# Reading an antibody interface, one substitution at a time

The target is the DUF5348 domain-containing protein from Nocardiopsis, and the binder is an antibody Fv made of two chains, VH and VL. Every structure and every outcome below is computed by a prediction model, and no experiment has tested them.

Target sequence: MTGTLITKKSDIPASGRLGVWQGGEFSWYPHDAHEGYYYCQILGDGGDVVWRTTFDGRFLRELIMWKVERGLFRRRCEPLHTTQQVTRDR

Starting design, VH and VL: VH: QVQLVQSGAEVKKPGASVKVSCKASGYTFTGYFMSWVRQAPGQGLEWMGVIYHDGITNYAQKLQGRVTMTTDTSTSTAYMELRSLRSDDTAVYYCARLFMFYFDVWGQGTTVTVSS VL: DIQMTQSPSSLSASVGDRVTITCRASEDIAFLLSWYQQKPGKAPKLLIYAAKKLQTGVPSRFSGSGSGTDFTLTISSLQPEDFATYYCQQSLTPPTFGQGTKLEIK

The predicted pose of the binder on its target:
Amino acid sequence: MTGTLITKKSDIPASGRLGVWQGGEFSWYPHDAHEGYYYCQILGDGGDVVWRTTFDGRFLRELIMWKVERGLFRRRCEPLHTTQQVTRDR
Amino acid sequence: QVQLVQSGAEVKKPGASVKVSCKASGYTFTGYFMSWVRQAPGQGLEWMGVIYHDGITNYAQKLQGRVTMTTDTSTSTAYMELRSLRSDDTAVYYCARLFMFYFDVWGQGTTVTVSS
Amino acid sequence: DIQMTQSPSSLSASVGDRVTITCRASEDIAFLLSWYQQKPGKAPKLLIYAAKKLQTGVPSRFSGSGSGTDFTLTISSLQPEDFATYYCQQSLTPPTFGQGTKLEIK
Repeated sequence: MTGTLITKKSDIPASGRLGVWQGGEFSWYPHDAHEGYYYCQILGDGGDVVWRTTFDGRFLRELIMWKVERGLFRRRCEPLHTTQQVTRDR
Repeated sequence: QVQLVQSGAEVKKPGASVKVSCKASGYTFTGYFMSWVRQAPGQGLEWMGVIYHDGITNYAQKLQGRVTMTTDTSTSTAYMELRSLRSDDTAVYYCARLFMFYFDVWGQGTTVTVSS
Repeated sequence: DIQMTQSPSSLSASVGDRVTITCRASEDIAFLLSWYQQKPGKAPKLLIYAAKKLQTGVPSRFSGSGSGTDFTLTISSLQPEDFATYYCQQSLTPPTFGQGTKLEIK
């Protein structure tokens, strides 16, 4: 299972994580109580949660594309469930 | 019909603690996050922190170590405790529901006065 | 932290005037900006979210614009009930508010 390159909104999976240009990671996954919503979080370099919020899917995809297109997020989206990422996928 | 009702005004001496409650109604409490924002007299809004439905918290850096936020899901109530109070902690304290990335519902505010 | 700077800090205007308040972020926040109105002795009230989207029940004379680092709140024709303090707030990271803009009757 390799990462996906994000070039357009339809490339964005229902869950994933993207590197941030200056360090850290942005990740998201479906909300367990609100259909169409997602938990989103920023992880620091040490894997700790720095910030968490909720987005609907449209805003989430718009934000990801905005940051990716401007080089602020890296384009390679990794899955949450790789074995090398267990300690960073909270 | 969504409503946040806070506990009443408090007067405290420096060094004491205060615990403000915020009772939620009209929505599924565990489906949202609760934040606290304060406002000193004549000043702007200052974010204090957030508690997520799973008990994880993030606090404003300047308050780290002095603030504790908790919830009681059985009563749909959030709590904010500020310890080692100083005179510059005199403010109105608001609870505010975090929906997506903005605060859509606010409590009425709780005035905390810290005076010697 | 992302700093939010509002301009002006205060202004005086008359009923019927067009008013513009600006908010600048210290770094790119995309469209993750909200505007709040606060009247004395009351809690803030959400006006605008996602830079441009009007909250339910907010009069259409309020509008928001901008993206990235520069944002504007516009009131097209002031009403007596619009005299208040206005705050912007970023939501990309732990929230920070602008210092506020007090809008007073001339």

Residues are numbered sequentially along each chain, so VH 53 and VL 53 are different positions.

In the starting model, VH lies mainly over the target's strands. VH F33 touches target Y39, R52 and T53, VH D54 forms a salt bridge with target R52, and the third VH loop reaches target Y37, T54 and F55. VL covers the neighbouring helix, where VL F31 meets target F59, E62 and L63, and VL D28 and A30 sit against target W66. Both chains contact target W51. The site is therefore rich in aromatic residues, with several positive charges among them.

Each variant below is compared with the parent sequence, meaning the best design so far. A substitution is carried forward only when the text says it joins the parent.

## First VH loop and second VL loop

What happens with VH F33P? In the first VH loop, F33 rests against target Y39, R52 and T53, and proline replaces its aromatic ring with a small, rigid one.

Result: the modelled interaction gets weaker, and the parent stays as it is. P33 keeps no lasting contact with the target. VH M100 gains target F55 and VL P94 gains target V50, but these don't make up the difference. The likely reason is the loss of a large aromatic surface.

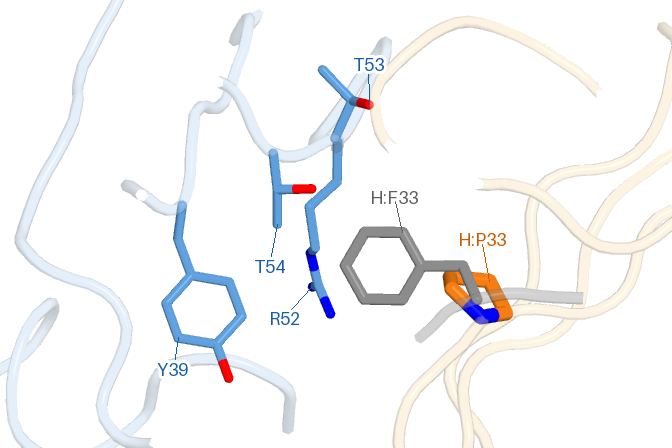
Close-up of VH F33P with target Y39, R52, T53 and T54; the old side chain is gray, the new one orange and the target's residues blue. Here and below, any dashes link polar atoms that lie close in one sampled model; the description keeps to bonds found in a majority of the models.

What happens with VL K53Y? In the second VL loop, K53 lies along target F59, with its positive charge close to that of target R58.

Result: this variant is a better predicted binder, and K53Y joins the parent sequence. Y53 still covers target F59. VH M100 gains target F55, while VL T93 loses a backbone H-bond to target W51. A plausible reason is that tyrosine removes the like-charge repulsion and offers F59 an aromatic partner.

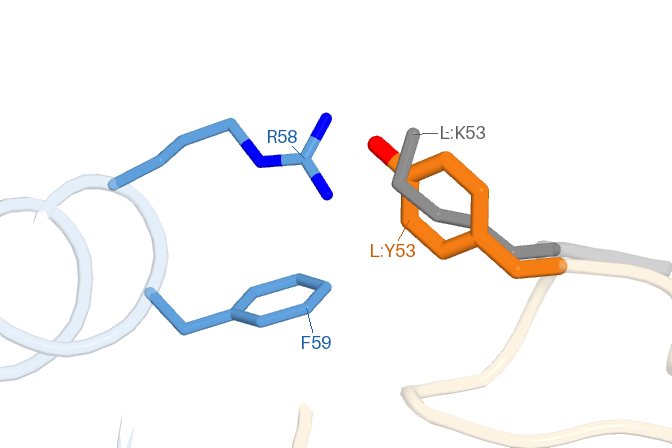
Close-up of VL K53Y with target R58 and F59.

## Third VH loop

Can histidine stand in at VH F101? In the parent, F101 contacts target F55 and F59, and F101H swaps its ring for a smaller, more polar one.

Result: there is no clear change in the modelled interaction, so the parent stands. H101 keeps F55 but loses F59. Nearby, VH F99 picks up target H34 and T54, while VH M100 lets go of T54. These shifts may roughly cancel.

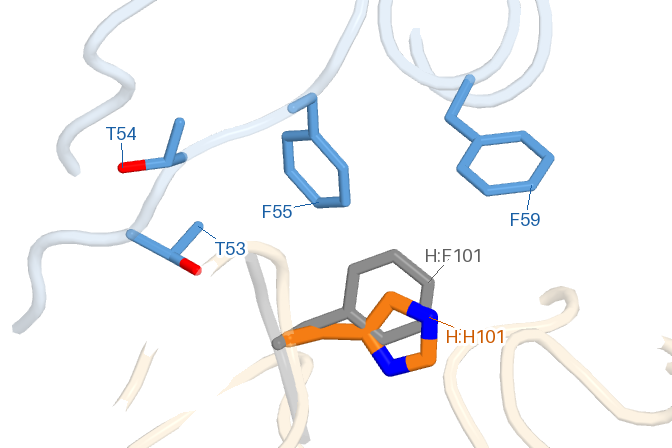
Close-up of VH F101H with target T53, T54, F55 and F59.

How does VH F99I compare? F99 sits against target Y37, and isoleucine is greasy but has no ring.

Result: it is a poorer predicted binder, and F99 stays. I99 makes only marginal contact with Y37, although VH F33 gains target T54. Losing the pairing of two aromatic rings is a likely cause.

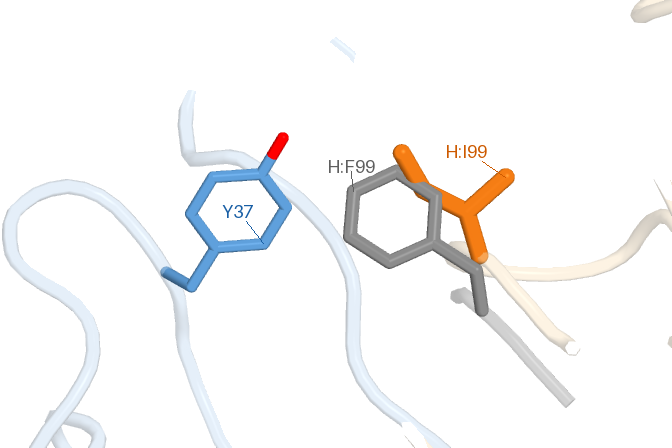
Close-up of VH F99I with target Y37.

## Third and first VL loops

What does a long, charged side chain do at VL S91? In the third VL loop, S91 reaches target W51 through a backbone H-bond, and S91K leaves that backbone in place.

Result: the prediction is essentially level with the parent, which is kept. K91 makes the same backbone H-bond. Elsewhere, VH I56 and N58 gain contacts with target V49 and VL L32 gains W21, whereas VH W47 and L98 lose W51 and VL L92 loses K67. Since the residue's own contact is unchanged, a small effect is reasonable.

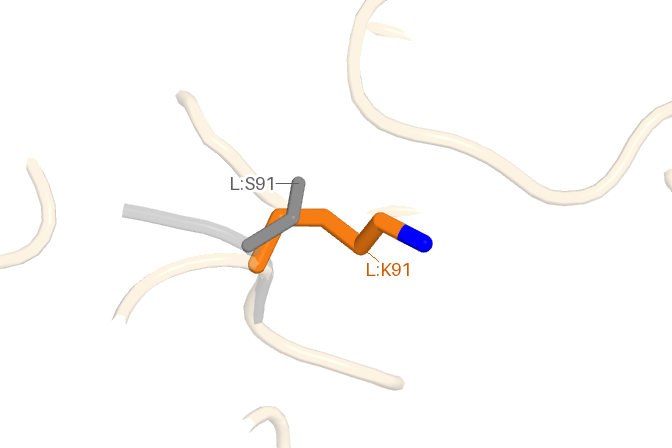
Close-up of VL S91K, with no target residue close enough to be drawn.

Does VL F31 need its ring? In the first VL loop it touches target F59, E62 and L63, and F31I exchanges it for a smaller, branched side chain.

Result: the modelled interaction gets much weaker, and F31 remains in the parent. I31 has only slight contact with target F59 and W66. The damage spreads: VL D28 loses its H-bond to W66, VL L32 loses L63 and VH W47 loses W51. New contacts from VL L32 and L92 to target W21, and from L92 to Q22, don't compensate. Isoleucine probably offers too little surface, and no aromatic face, to this part of the helix.

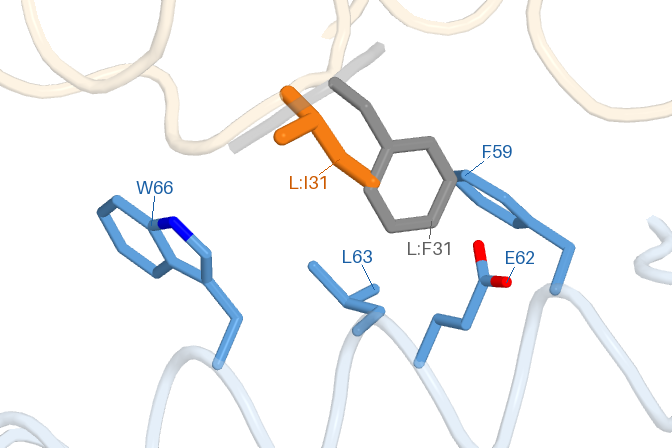
Close-up of VL F31I with target F59, E62, L63 and W66.

## Second VH loop, then the third loops again

What does a negative charge do at VH H53? In the second VH loop, H53 contacts target Y39 and H-bonds to it. The substitution is H53D.

Result: the variant is a better predicted binder, and H53D joins the parent sequence alongside VL K53Y. D53 keeps both interactions with Y39 and adds a salt bridge to target R88. That attraction between opposite charges is the likely gain.

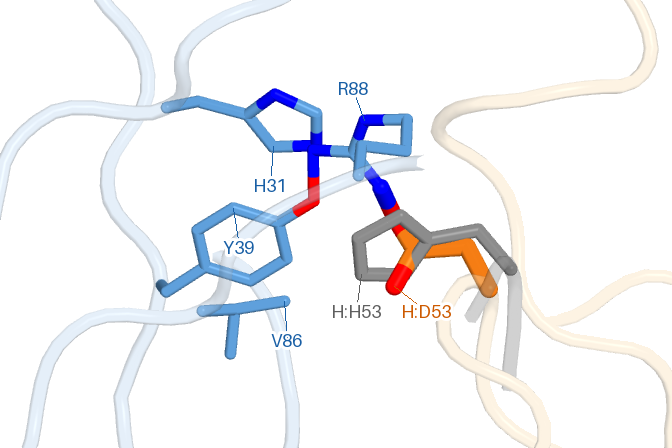
Close-up of VH H53D with target H31, Y39, V86 and R88.

What if VL S91 is trimmed instead? S91A removes the hydroxyl, while the residue's contact with target W51 is again a backbone H-bond.

Result: no clear difference appears, and the parent is unchanged. A91 keeps the backbone H-bond, and VL L92 gains contact with W51. As with lysine, the side chain here seems to matter little.

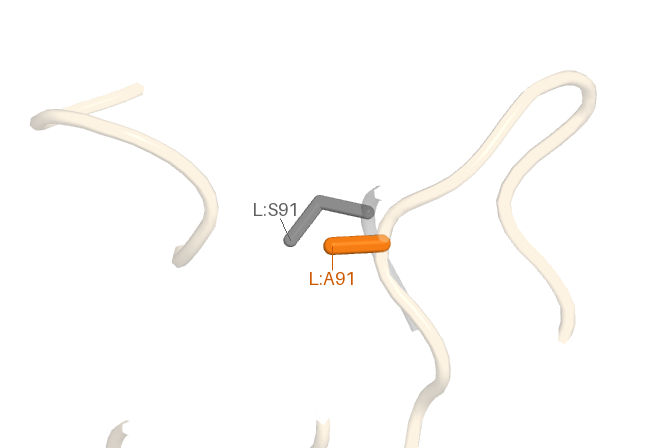
Close-up of VL S91A, with no target residue close enough to be drawn.

How does leucine do at VH F99? In this parent, F99 touches target H34 and Y37, and F99L keeps the greasiness without the ring.

Result: the modelled interaction is about as strong as before, so F99 stays. L99 holds no stable contact with the target, yet VL L92 gains W51 and VL T93 gains V50, which may offset the loss. The contacts don't settle why leucine fares differently from isoleucine.

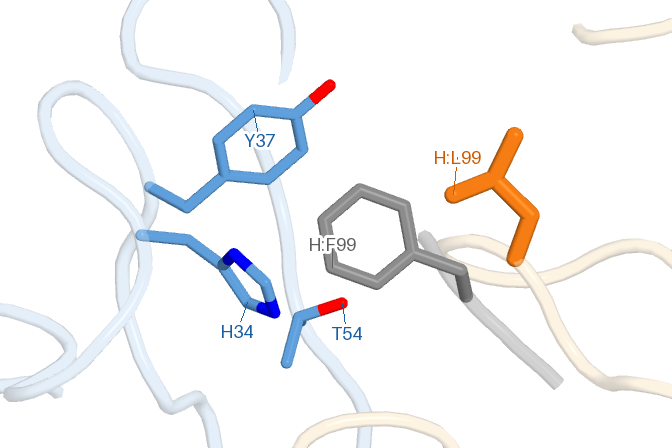
Close-up of VH F99L with target H34, Y37 and T54.

What does an acid do at VL L92? In the third VL loop, L92 lies against target K67, a greasy side chain beside a charged one. The substitution is L92D.

Result: the modelled interaction gets stronger, and L92D joins VL K53Y and VH H53D in the parent sequence. D92 forms a salt bridge with K67. VH Y52 also gains W51, while VH M100 loses a backbone H-bond to T53. Pairing opposite charges is the simplest explanation.

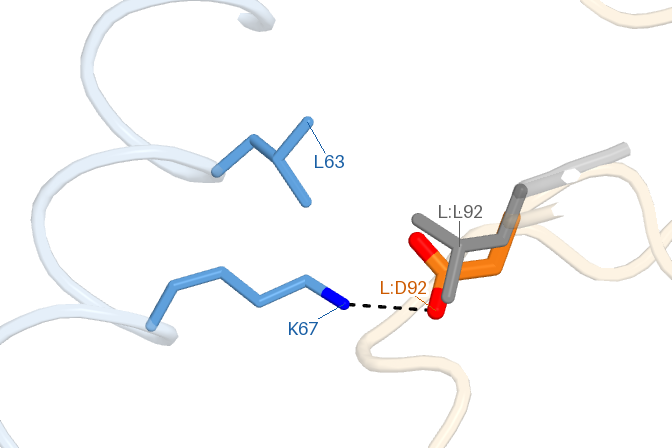
Close-up of VL L92D with target L63 and K67.

Can histidine replace VH Y52? The tyrosine rests against target W51 and R52, and its side chain H-bonds to the backbone of R52. The substitution is Y52H.

Result: the two are predicted to bind about equally, and Y52 is kept. H52 retains the H-bond to the R52 backbone and adds one to the R52 side chain, but gives up W51. Around it, VH D53 trades its packing against Y39 for an H-bond to H31, and VH F33 loses R52. Polar gains may balance lost aromatic contact.

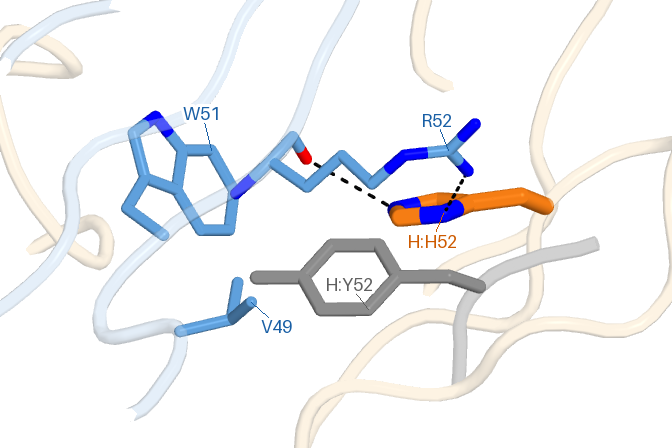
Close-up of VH Y52H with target V49, W51 and R52.

What does VH F101L change? F101 again contacts target F55 and F59, and leucine is smaller and not aromatic.

Result: this is a poorer predicted binder, and F101 stays. L101 reaches W51, T53 and F55 and gains a backbone H-bond to T53, but loses F59. VH L98 also loses W51, and VH M100 a backbone H-bond to T54. Less aromatic surface is a possible reason, since the histidine variant kept a ring and held level.

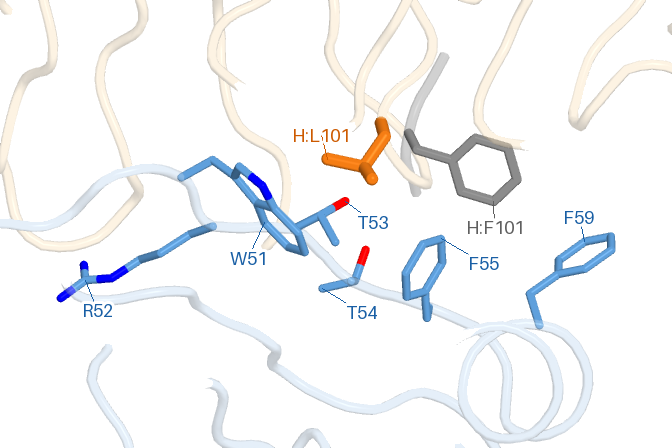
Close-up of VH F101L with target W51, R52, T53, T54, F55 and F59.

## Back to the first loops

Is there room for a ring at VL L32? Leucine sits against target F55 and L63, and L32Y brings a larger, more polar side chain.

Result: the modelled interaction becomes far weaker, and L32 remains. Y32 still touches both F55 and L63, and the only listed loss is VH Y52's contact with W51. The contacts don't explain so large a drop; tyrosine's extra bulk may fit poorly.

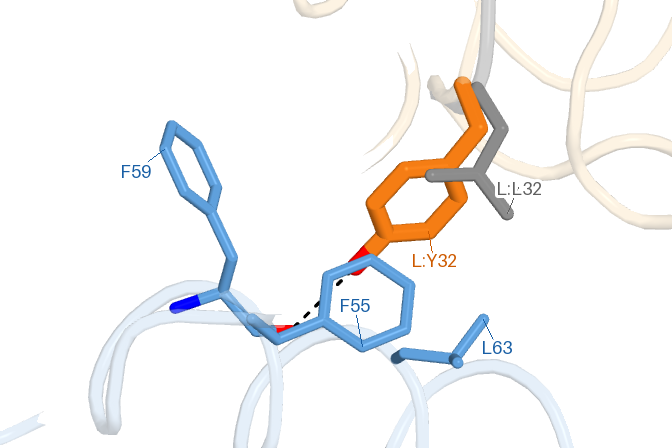
Close-up of VL L32Y with target F55, F59 and L63.

Would leucine serve at VH F33? In the current parent, F33 contacts target Y39, R52, T53 and T54. The substitution is F33L.

Result: the prediction is worse, and F33 stays. L33 has no lasting target contact, and VH Y32, Y52 and D53 lose H34, W51 and Y39 respectively. VH M100 gains a backbone H-bond to T53. As with proline, missing aromatic surface is the likely problem.

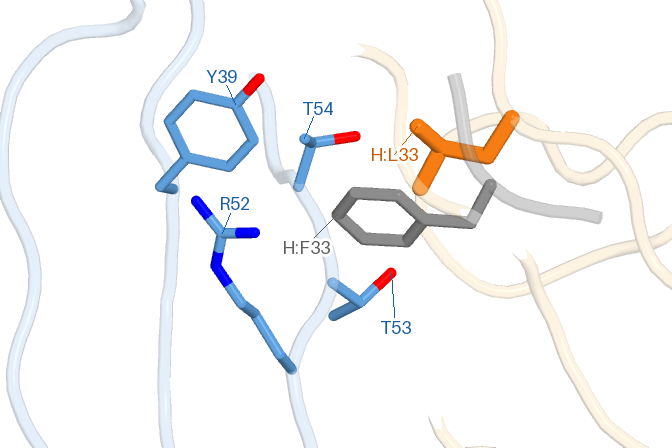
Close-up of VH F33L with target Y39, R52, T53 and T54.

What does one methyl group add at VH G31? Glycine only grazes target H31 and H34, and G31A extends it slightly.

Result: the outcome is level, and the parent is retained. A31 makes firmer contact with H34, but such a small addition would be expected to do little.

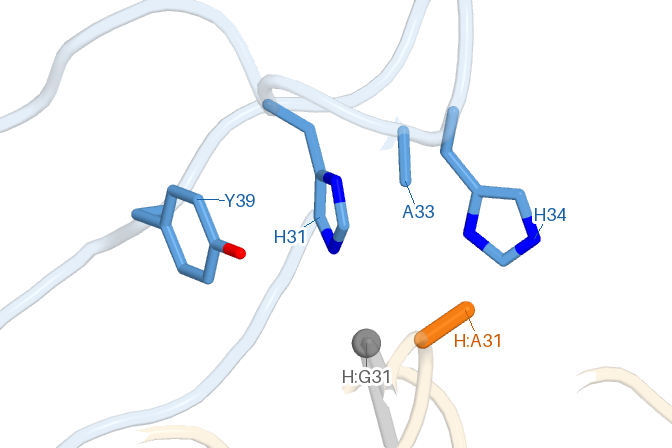
Close-up of VH G31A with target H31, A33, H34 and Y39.

## Centre of the third VH loop

Can a polar ring replace VH M100? Methionine touches target Y37, T54, F55 and F59, and its backbone H-bonds with T54. The substitution is M100H.

Result: the modelled interaction is not clearly changed, so M100 stays. H100 keeps the backbone H-bonds and its contacts with Y37, F55 and F59. It exchanges side-chain contact with T54 for D56, and H-bonds to the D56 backbone. One set of contacts seems to substitute for the other.

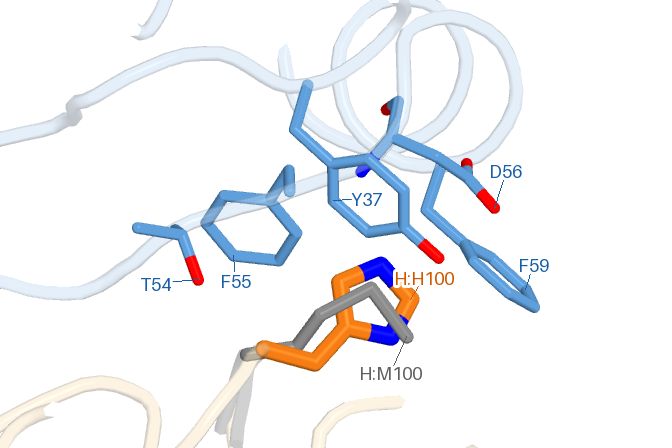
Close-up of VH M100H with target Y37, T54, F55, D56 and F59.

The overall best design carries VL K53Y, VH H53D and VL L92D, and is a far better predicted binder than the starting design.

Final design, VH and VL: VH: QVQLVQSGAEVKKPGASVKVSCKASGYTFTGYFMSWVRQAPGQGLEWMGVIYDDGITNYAQKLQGRVTMTTDTSTSTAYMELRSLRSDDTAVYYCARLFMFYFDVWGQGTTVTVSS VL: DIQMTQSPSSLSASVGDRVTITCRASEDIAFLLSWYQQKPGKAPKLLIYAAKYLQTGVPSRFSGSGSGTDFTLTISSLQPEDFATYYCQQSDTPPTFGQGTKLEIK

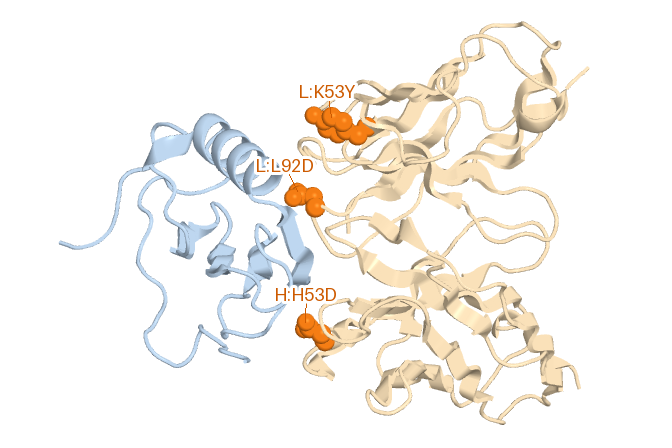
The whole final complex, with the target pale blue, the binder pale orange and the side chains that differ from the start shown as orange spheres.

## What this target wants from a binder

The predictions favor aromatic side chains at VH F33, against target Y39 and R52 to T54, and at VL F31, against target F59, E62 and L63. Every smaller, non-aromatic replacement tried there scores worse. VH F101 also favors a ring: histidine holds level, while leucine does not. VH F99 is less certain, because isoleucine is worse but leucine is about equal.

Charge should answer charge. An acid at VL 92 suits target K67, and tyrosine at VL 53 avoids crowding target R58 with another positive charge. An acid at VH 53 is also favored, though its salt bridge to R88 is absent from the final model, where the contact with Y39 remains.

VL L32 is best left as leucine rather than tyrosine. VL S91, VH G31, VH Y52 and VH M100 tolerate the substitutions tried, with no clear predicted gain. What to avoid, then, is shrinking the key aromatics, enlarging VL L32, or placing positive charge beside the target's own.